The binder lies across a mostly helical face of FliT, a Shewanella protein that serves as the flagellar chaperone for FliD. This face mixes acidic and basic side chains with a few greasy ones, so a binder has to answer both kinds. Everything below is computed, not measured: the complexes are predicted, and so are the gains and losses in binding. Residues are numbered straight along each chain.

Target, FliT: MVEVGVNEYINLLDDINSKALLVLDKINSVSAEDELSSSLVQELHELIEKRATLLQALVSDDDFTDREALEHQLILSQRLTVKSKKVLSHRLSLLHSNTAAKRQIKAYQAIESNR

Starting binder, VH then VL: VH: DVQLQESGPSLVKPSQTLSLTCSVTGDSIRGRILSWIRKFPGNRLEYMGYVNRKGSTEYNPSLKSRISITRDTSKNQYYLDLNSVTTEDTATYYCANTYLPYWGQGTLVTVSA VL: DIVLTQSPATLSVTPGNSVSLSCRASQSISNLLHWYQQKSHESPRLLIKFASTLESGIPSRFSGSGSGTDFTLSINSVETEDFGMYFCQQSMEPIYTFGGGTKLEIK

This is the structural model for those sequences.
Amino acid sequence: MVEVGVNEYINLLDDINSKALLVLDKINSVSAEDELSSSLVQELHELIEKRATLLQALVSDDDFTDREALEHQLILSQRLTVKSKKVLSHRLSLLHSNTAAKRQIKAYQAIESNR
Amino acid sequence: DVQLQESGPSLVKPSQTLSLTCSVTGDSIRGRILSWIRKFPGNRLEYMGYVNRKGSTEYNPSLKSRISITRDTSKNQYYLDLNSVTTEDTATYYCANTYLPYWGQGTLVTVSA
Amino acid sequence: DIVLTQSPATLSVTPGNSVSLSCRASQSISNLLHWYQQKSHESPRLLIKFASTLESGIPSRFSGSGSGTDFTLSINSVETEDFGMYFCQQSMEPIYTFGGGTKLEIK
């Protein structure tokens, strides 16, 4: 029954999208250098990959004919992709800046200490 | 064939609540997502909000304290309530499926003393 | 809010000539940009979805292009039935916004 199977896929896609958005909020709320931040980024990647796999299976299903559901899920995927790239690019920028600052401090400390 | 039709009063006094109904024929609204949009004099379109297939809503922040979008799946109808209207709420109001190309004809609502 | 700026505000054209209408977004919206036509006393009609995908039943003289912030609706060999208002609309955010419109009128 296409309607029953479609409802299960759509519910699962919606659940994964909601979890991914919550993970993104958590990434924004912790320091980029926190160990939790790396764990959250990994979780985000796994959720996005799982969602993409399910959506591809749905799109490839010749029995799937619900245009509204398809267009809605495609919009959600583009939104998630754009938001994820923005958040992860910002996090990477913070990590790069912090690493550069740490190297400058170490160089200064080495000069001062020379022992 | 899916058809949407707005109905309600064409004249509302300031400070009252504007209440509109969107009646749908040719398809069940169960599982569908519906938006309300309005067009001001001067051709500016404003998206007001939507109700999703589970009955949850999201509203334009500019209207958030005044707007309510609801539905009754047994009557195959959606509803818009906009509280505390002013003359700036004078517009043509449309209901439309959020992710399908079906729009109602629109209904002009004038807010005037 | 994502602001969509349409230009020109009015475009006069002789039937048979081709035109391009511009929509620019205040931030990147990927391909989540859609084009509508609205004739006098009618509801908006979807022409193009996802920046470049022609809606079923829309004549092939309409086409869309762009991604990110700059989008174009093109009408090849304008016909008399094409005159009216054209709006762009973004779906990058859950609360959509529309451009201010371009009026296409006979020259």

In the starting complex, VH works around target D66, E68 and H72. R32 forms salt bridges with D66 and E68, and Y99 packs on E68, H72 and I75. VL takes the neighbouring stretch: L32 and F50 pack on I75, K49 forms a salt bridge with E71, and M92 sits on R79 and V82. This binder is the first template. Each variant is compared with the current template and replaces it only if predicted to bind better.

## Variant 1: VH 99, VL 92

Q: Evaluate the effect of Y to N at position 99 of VH, with M to L at position 92 of VL, on the affinity of the binder for FliT.

A: Affinity is predicted to increase. Y99, in CDR-H3, packs on target E68, H72 and I75 and hydrogen-bonds to H72. N99 keeps everything but the E68 packing. In CDR-L3, L92 keeps M92's backbone hydrogen bond to R79 and its packing on R79 and V82. Nearby, VH N97 gains a hydrogen bond to E68, perhaps because the smaller N99 leaves more room. The two mutations are not separated, and both join the template.

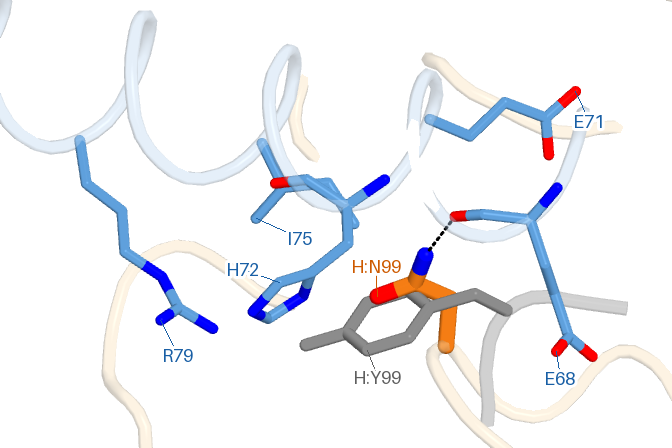
VH Y99N in close-up, with the old side chain gray, the new one orange, and target residues E68, E71, H72, I75 and R79 blue. The close-ups each come from a single predicted structure, whose polar contacts are dashed; a bond that most other predictions lack is treated as absent in the text.

## Variant 2: VL 50 and 94

Q: Do F to Y at position 50 and P to N at position 94, both in VL, help or hurt?

A: They hurt, and the predicted loss is large. F50, in CDR-L2, packs on target E71 and I75, while P94, in CDR-L3, only grazes R79. The variant has no reliable predicted pose, so there are no new contacts to compare. Y's added polarity may suit greasy I75 less well, but the pair leaves the cause open. The template stays.

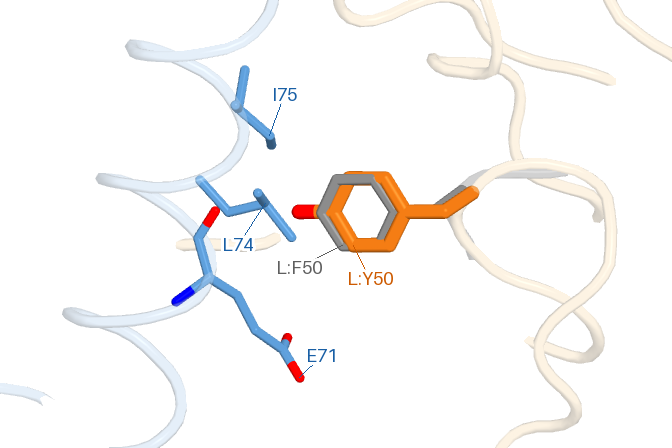
VL F50Y laid onto the earlier design's pose, near target E71, L74 and I75.

## Variant 3: VH 98, VL 30 and 94

Q: Does the variant with T to I at position 98 of VH, plus S to G at position 30 and P to D at position 94 of VL, enhance binding of the binder to the target?

A: Yes, it is predicted to enhance binding. I98 still packs on target H72, though it gives up T98's packing on E68. G30 just brushes V82, where S30 also brushed Q78. D94 forms a salt bridge with R79, which P94 only grazed. That pairing of opposite charges is a likely contributor, though three mutations arrive together. All three join the template.

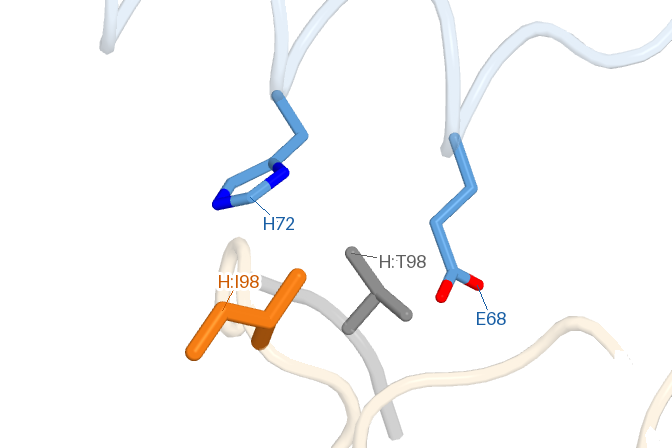
VH T98I in close-up, with target E68 and H72.

## Variant 4: VH 99, VL 50 and 92

Q: Hey, N to Q at position 99 of VH, with F to V at position 50 and L to M at position 92 of VL: good idea or bad idea for binding?

A: Bad idea; predicted binding drops. Q99 still packs on target H72 but loses N99's hydrogen bond to the backbone of E68 and its packing on E71. V50 loses F50's packing on L74 and I75, probably because V is much smaller. M92 keeps all of L92's contacts. The template stays.

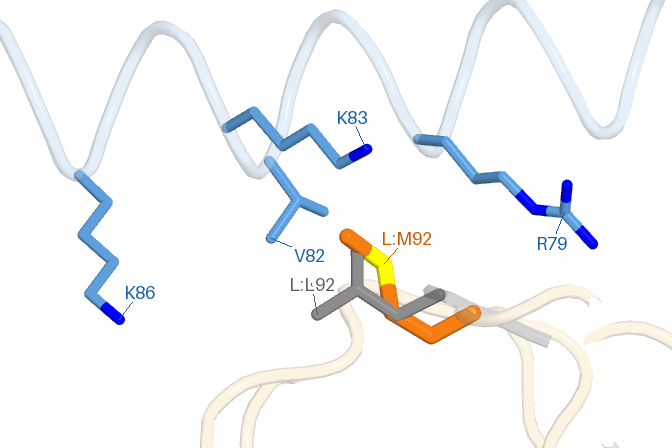
VL L92M in close-up, with target R79, V82, K83 and K86.

## Variant 5: VL 27, 30 and 93

Q: Statement: Q to E at position 27, G to K at position 30 and E to Q at position 93, all in VL, would impair recognition of the target. True?

A: True, predicted recognition would be badly impaired. E27 replaces Q27's hydrogen bond to target K86 with a salt bridge, and K30 packs on V82. Q93 keeps the backbone hydrogen bond to R79 but loses E93's salt bridge with K83, a plausible cost of removing its negative charge. The whole pose also shifts, so no single mutation can be blamed. The template stays.

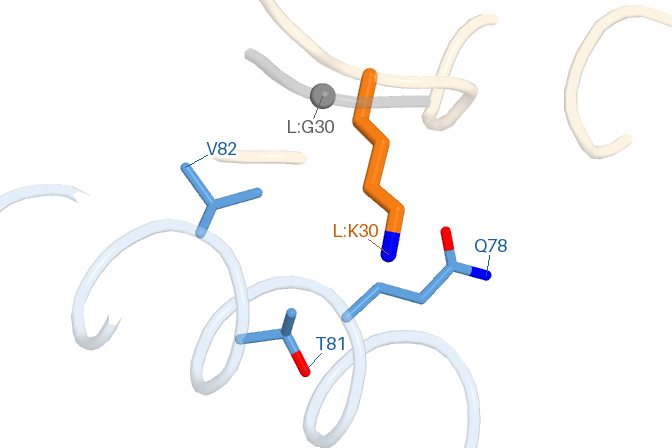
VL G30K in close-up, with target Q78, T81 and V82.

## Variant 6: VL 28, 30 and 91

Q: Evaluate the effect of S to T at position 28, G to Q at position 30 and S to G at position 91, all in VL, on the affinity of the binder for the target.

A: Affinity is predicted to decrease sharply. T28 loses S28's backbone hydrogen bond to target K86. Q30 packs on V82, and G91 keeps the backbone hydrogen bond to R79. Elsewhere, VL F50 lets go of L74 and E93 loses its backbone hydrogen bond to R79. These losses fit the result but don't show which mutation causes it. The template stays.

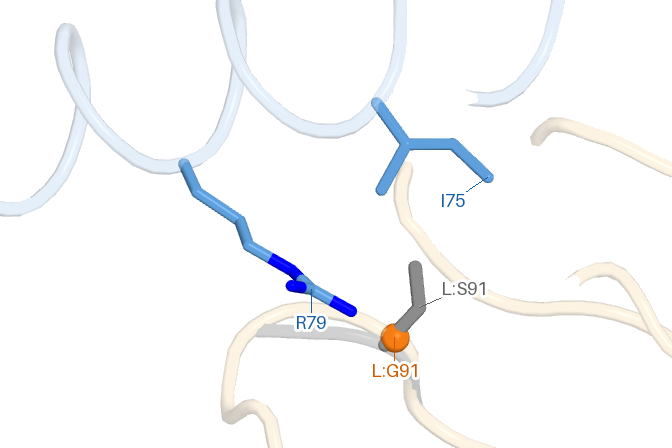
VL S91G in close-up, with target I75 and R79.

## Variant 7: VH 98, VL 92

Q: Do I to L at position 98 of VH and L to E at position 92 of VL help or hurt?

A: They hurt, according to the model. L98 loses I98's packing on target H72. E92 keeps the backbone hydrogen bond to R79 and gains a salt bridge with K83, but gives up L92's packing on R79, V82 and K83. A charged side chain is probably a poor match for greasy V82. The template stays.

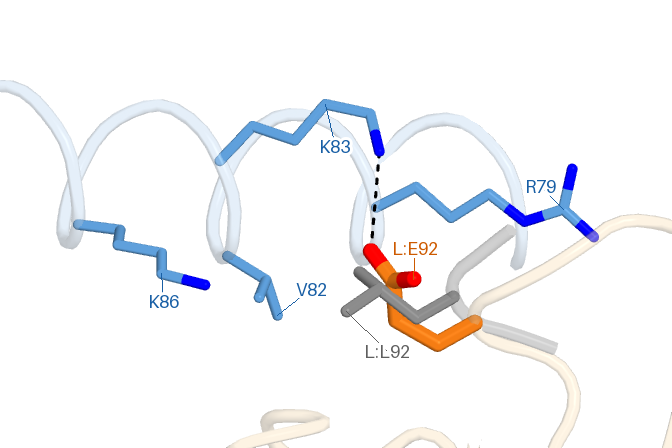
VL L92E in close-up, with target R79, V82, K83 and K86.

## Variant 8: VH 99, VL 93

Q: Does the variant with N to D at position 99 of VH and E to L at position 93 of VL enhance binding of the binder to the target?

A: No, it is predicted to reduce binding by a wide margin. N99 hydrogen-bonds to the backbone of target E68 and packs on E71 and H72; E93 forms a salt bridge with K83. The variant has no reliable pose, so its own contacts are unknown. L93 carries no charge to offer K83, which may be part of the reason. The template stays.

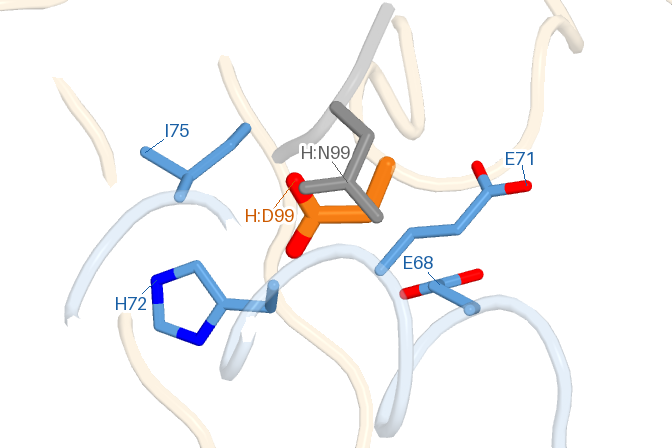
VH N99D laid onto the earlier design's pose, near target E68, E71, H72 and I75.

## Variant 9: VH 97, VL 28 and 92

Q: Hey, N to G at position 97 of VH, with S to G at position 28 and L to F at position 92 of VL: good idea or bad idea for binding?

A: Neither, really. Predicted binding holds steady. G97 loses N97's hydrogen bond to target E68 and most of its contact there. G28 keeps the backbone hydrogen bond to K86, which needs no side chain, and F92 keeps all of L92's contacts, as another greasy residue plausibly can. The template stays.

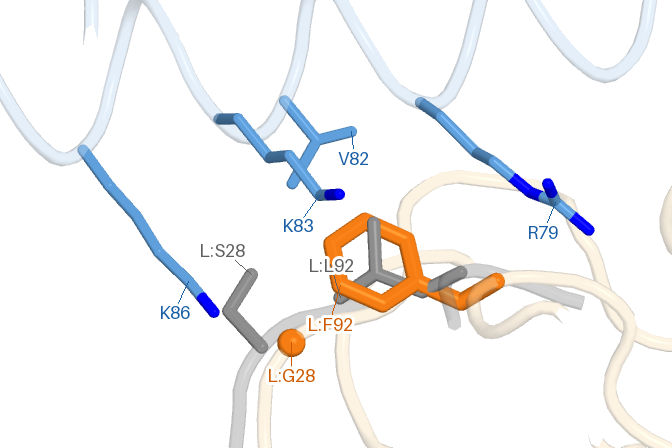
VL L92F and S28G in close-up, with target R79, V82, K83 and K86.

## Variant 10: VH 53, VL 28 and 91

Q: Statement: R to K at position 53 of VH, with S to T at position 28 and S to R at position 91 of VL, would impair recognition of the target. True?

A: True, predicted recognition would be impaired. K53 grazes only target D14, where R53 also grazes I10 and H72. T28 keeps the backbone hydrogen bond to K86 and adds packing. R91 keeps the backbone hydrogen bond to R79, but its positive charge is probably unwelcome near that residue. In VH, N99 also loses its hydrogen bond to the backbone of E68. The template stays.

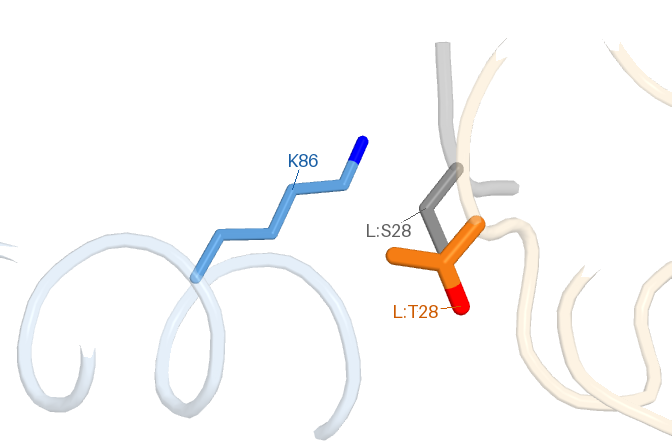
VL S28T in close-up, with target K86.

## Variant 11: VL 27 and 94

Q: Evaluate the effect of Q to W at position 27 and D to K at position 94, both in VL, on the affinity of the binder for the target.

A: Affinity is predicted to decrease sharply. W27 packs on target K86 but loses Q27's hydrogen bond. K94 merely grazes R79, where D94 had a salt bridge; two positive charges there likely repel. The mutations are not separated. The template stays.

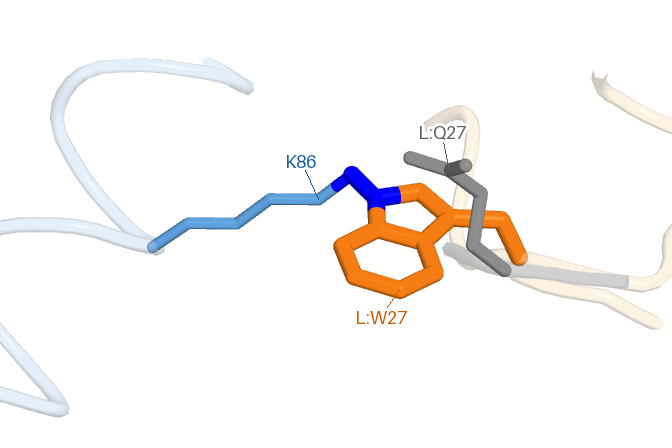
VL Q27W in close-up, with target K86.

## Variant 12: VH 99, VL 28

Q: Do N to D at position 99 of VH and S to G at position 28 of VL help or hurt?

A: Neither, as far as the model can tell. D99 gives up N99's hydrogen bond to the backbone of target E68 but gains hydrogen bonds to H72 and its backbone, which may balance the loss. G28 keeps the backbone hydrogen bond to K86. Since D99 is tolerated here, it is less likely to be the main fault in Variant 8. The template stays.

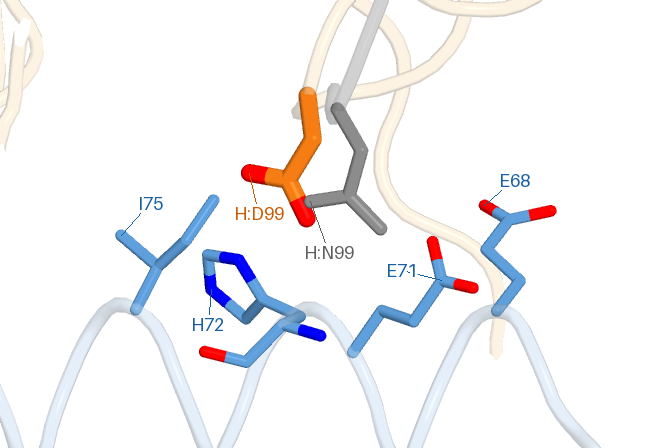
VH N99D in close-up, with target E68, E71, H72 and I75.

## Variant 13: VH 32, VL 50 and 96

Q: Does the variant with R to Y at position 32 of VH, plus F to Y at position 50 and Y to R at position 96 of VL, enhance binding of the binder to the target?

A: No, it is predicted to reduce binding greatly. Y32 makes no steady contact, while R32 has a salt bridge with target D66; losing that positive charge is a likely cost. Y50 still packs on I75 but not L74. R96 places a like charge close to R79. The pose shifts too, so the shares of blame are unclear. The template stays.

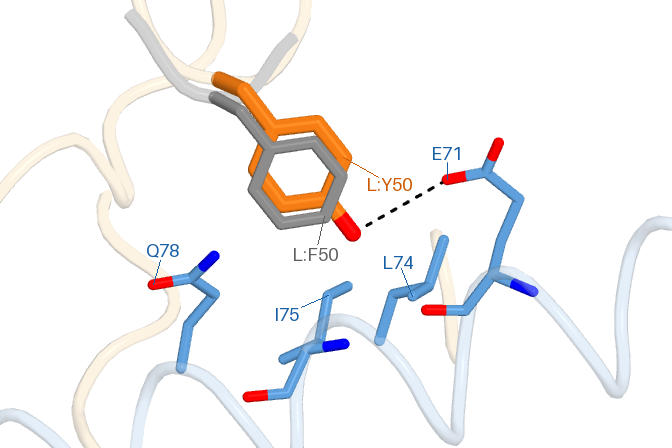
VL F50Y in close-up, with target E71, L74, I75 and Q78.

## Variant 14: VL 31, 49 and 50

Q: Hey, N to Y at position 31, K to Y at position 49 and F to Y at position 50, all in VL: good idea or bad idea for binding?

A: Bad idea; predicted binding drops steeply. In the template, N31 packs on target Q78, K49 forms a salt bridge with E71, and F50 packs on L74 and I75. The variant has no reliable pose. Y49 has no positive charge to answer E71, a plausible part of the problem. The template stays.

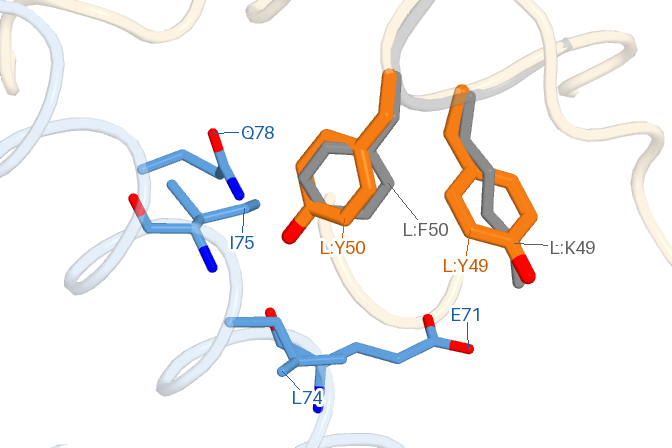
VL F50Y and K49Y laid onto the earlier design's pose, near target E71, L74, I75 and Q78.

## Variant 15: VH 33, VL 32

Q: Statement: I to F at position 33 of VH and L to D at position 32 of VL would impair recognition of the target. True?

A: True, predicted recognition would be severely impaired. I33 only grazes target E68 and H72, whereas L32 packs on I75, Q78 and R79. No reliable pose emerges for the variant. A charged D is probably a poor neighbour for greasy I75, though F33 may also contribute. The template stays.

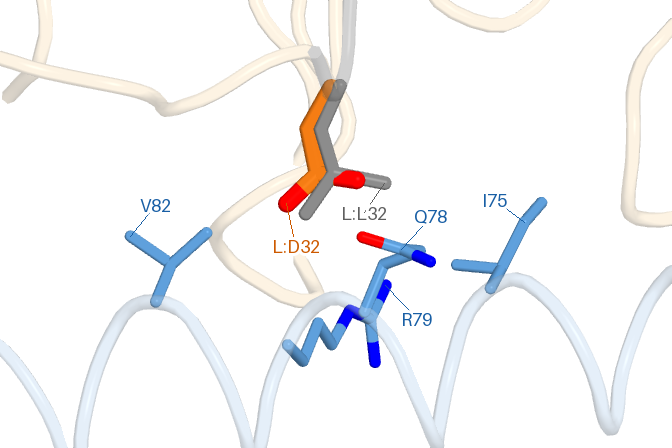
VL L32D laid onto the earlier design's pose, near target I75, Q78, R79 and V82.

## Variant 16: VH 31 and 101

Q: Evaluate the effect of G to F at position 31 and P to S at position 101, both in VH, on the affinity of the binder for the target.

A: Affinity is predicted to increase. G31 makes no steady contact, while F31 packs on target N7, probably because it has a large side chain to offer. Neither P101 nor S101 touches the target steadily, yet neighbouring Y102 now packs on E68 and hydrogen-bonds to it. The mutations are not separated, and both join the template.

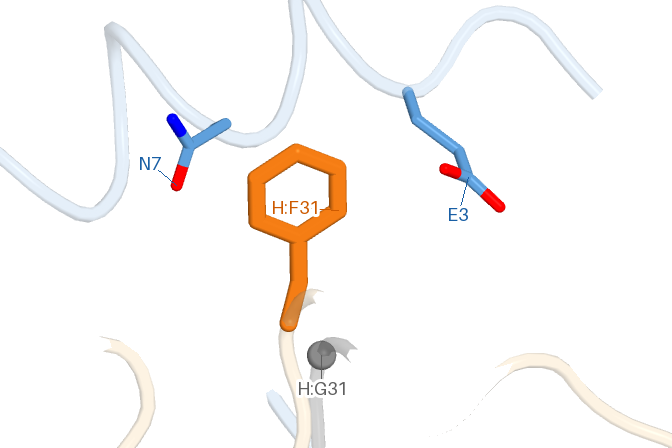
VH G31F in close-up, with target E3 and N7.

## Variant 17: VH 28 and 31, VL 28

Q: Do S to N at position 28 and F to L at position 31 of VH, with S to D at position 28 of VL, help or hurt?

A: Neither; predicted binding is about the same. The smaller L31 only grazes target N7, so full packing there may not be essential. VH N28, like S28, makes no steady contact. VL D28 loses the backbone hydrogen bond to K86, while VH N97 regains one to E68. The template stays.

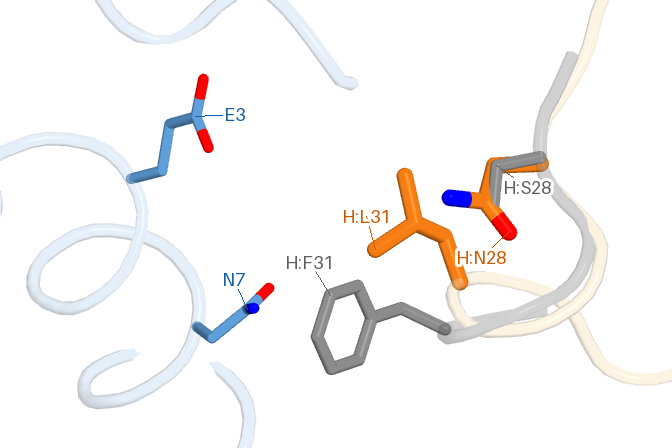
VH F31L and S28N in close-up, with target E3 and N7.

## What this surface asks for

The best design overall is the template set by Variant 16, predicted to bind far better than the starting binder. It carries G31F, T98I, Y99N and P101S in VH, and S30G, M92L and P94D in VL.

Final binder, VH then VL: VH: DVQLQESGPSLVKPSQTLSLTCSVTGDSIRFRILSWIRKFPGNRLEYMGYVNRKGSTEYNPSLKSRISITRDTSKNQYYLDLNSVTTEDTATYYCANINLSYWGQGTLVTVSA VL: DIVLTQSPATLSVTPGNSVSLSCRASQSIGNLLHWYQQKSHESPRLLIKFASTLESGIPSRFSGSGSGTDFTLSINSVETEDFGMYFCQQSLEDIYTFGGGTKLEIK

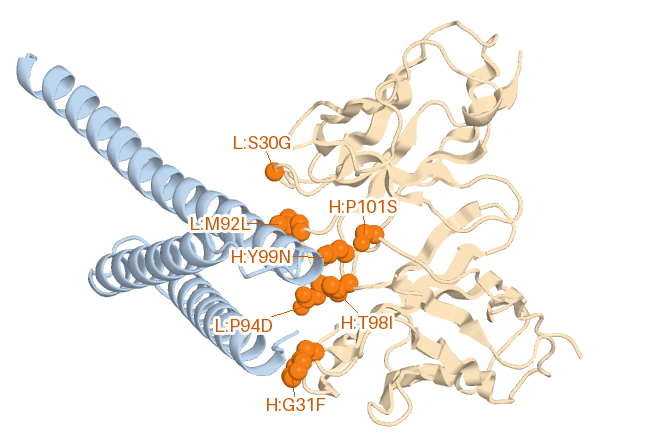
The whole final complex, with the target pale blue, the binder pale orange, and the side chains that differ from the start shown as orange spheres.

The predictions favor matching charge with charge. Positive VH R32 faces target D66 and E68, and VL K49 faces E71. Negative VL E93 and D94 answer K83 and R79. Every variant that replaces one of these four is predicted to do much worse, though always alongside other mutations.

Between the charges, greasy side chains are favored: VL L32 and F50 over I75, and VL L92 over V82. At position 50, Y and V both accompany losses. At position 92, F appears tolerated and E does not look promising. On H72, VH I98 looks preferable to L.

Small or polar residues also have a place. VH N99 suits the area near E68 and H72, and D may serve there too. VL position 28 tolerates G, since its main contact comes from the backbone. VL G30 is best left small, as both K and Q accompany large predicted losses. VH position 31 accepts F or L.

What to avoid is extra positive charge near R79, polar or charged replacements over I75, and the loss of an acidic partner for K83. Because no mutation is tried alone, these remain leanings of the model, not settled rules.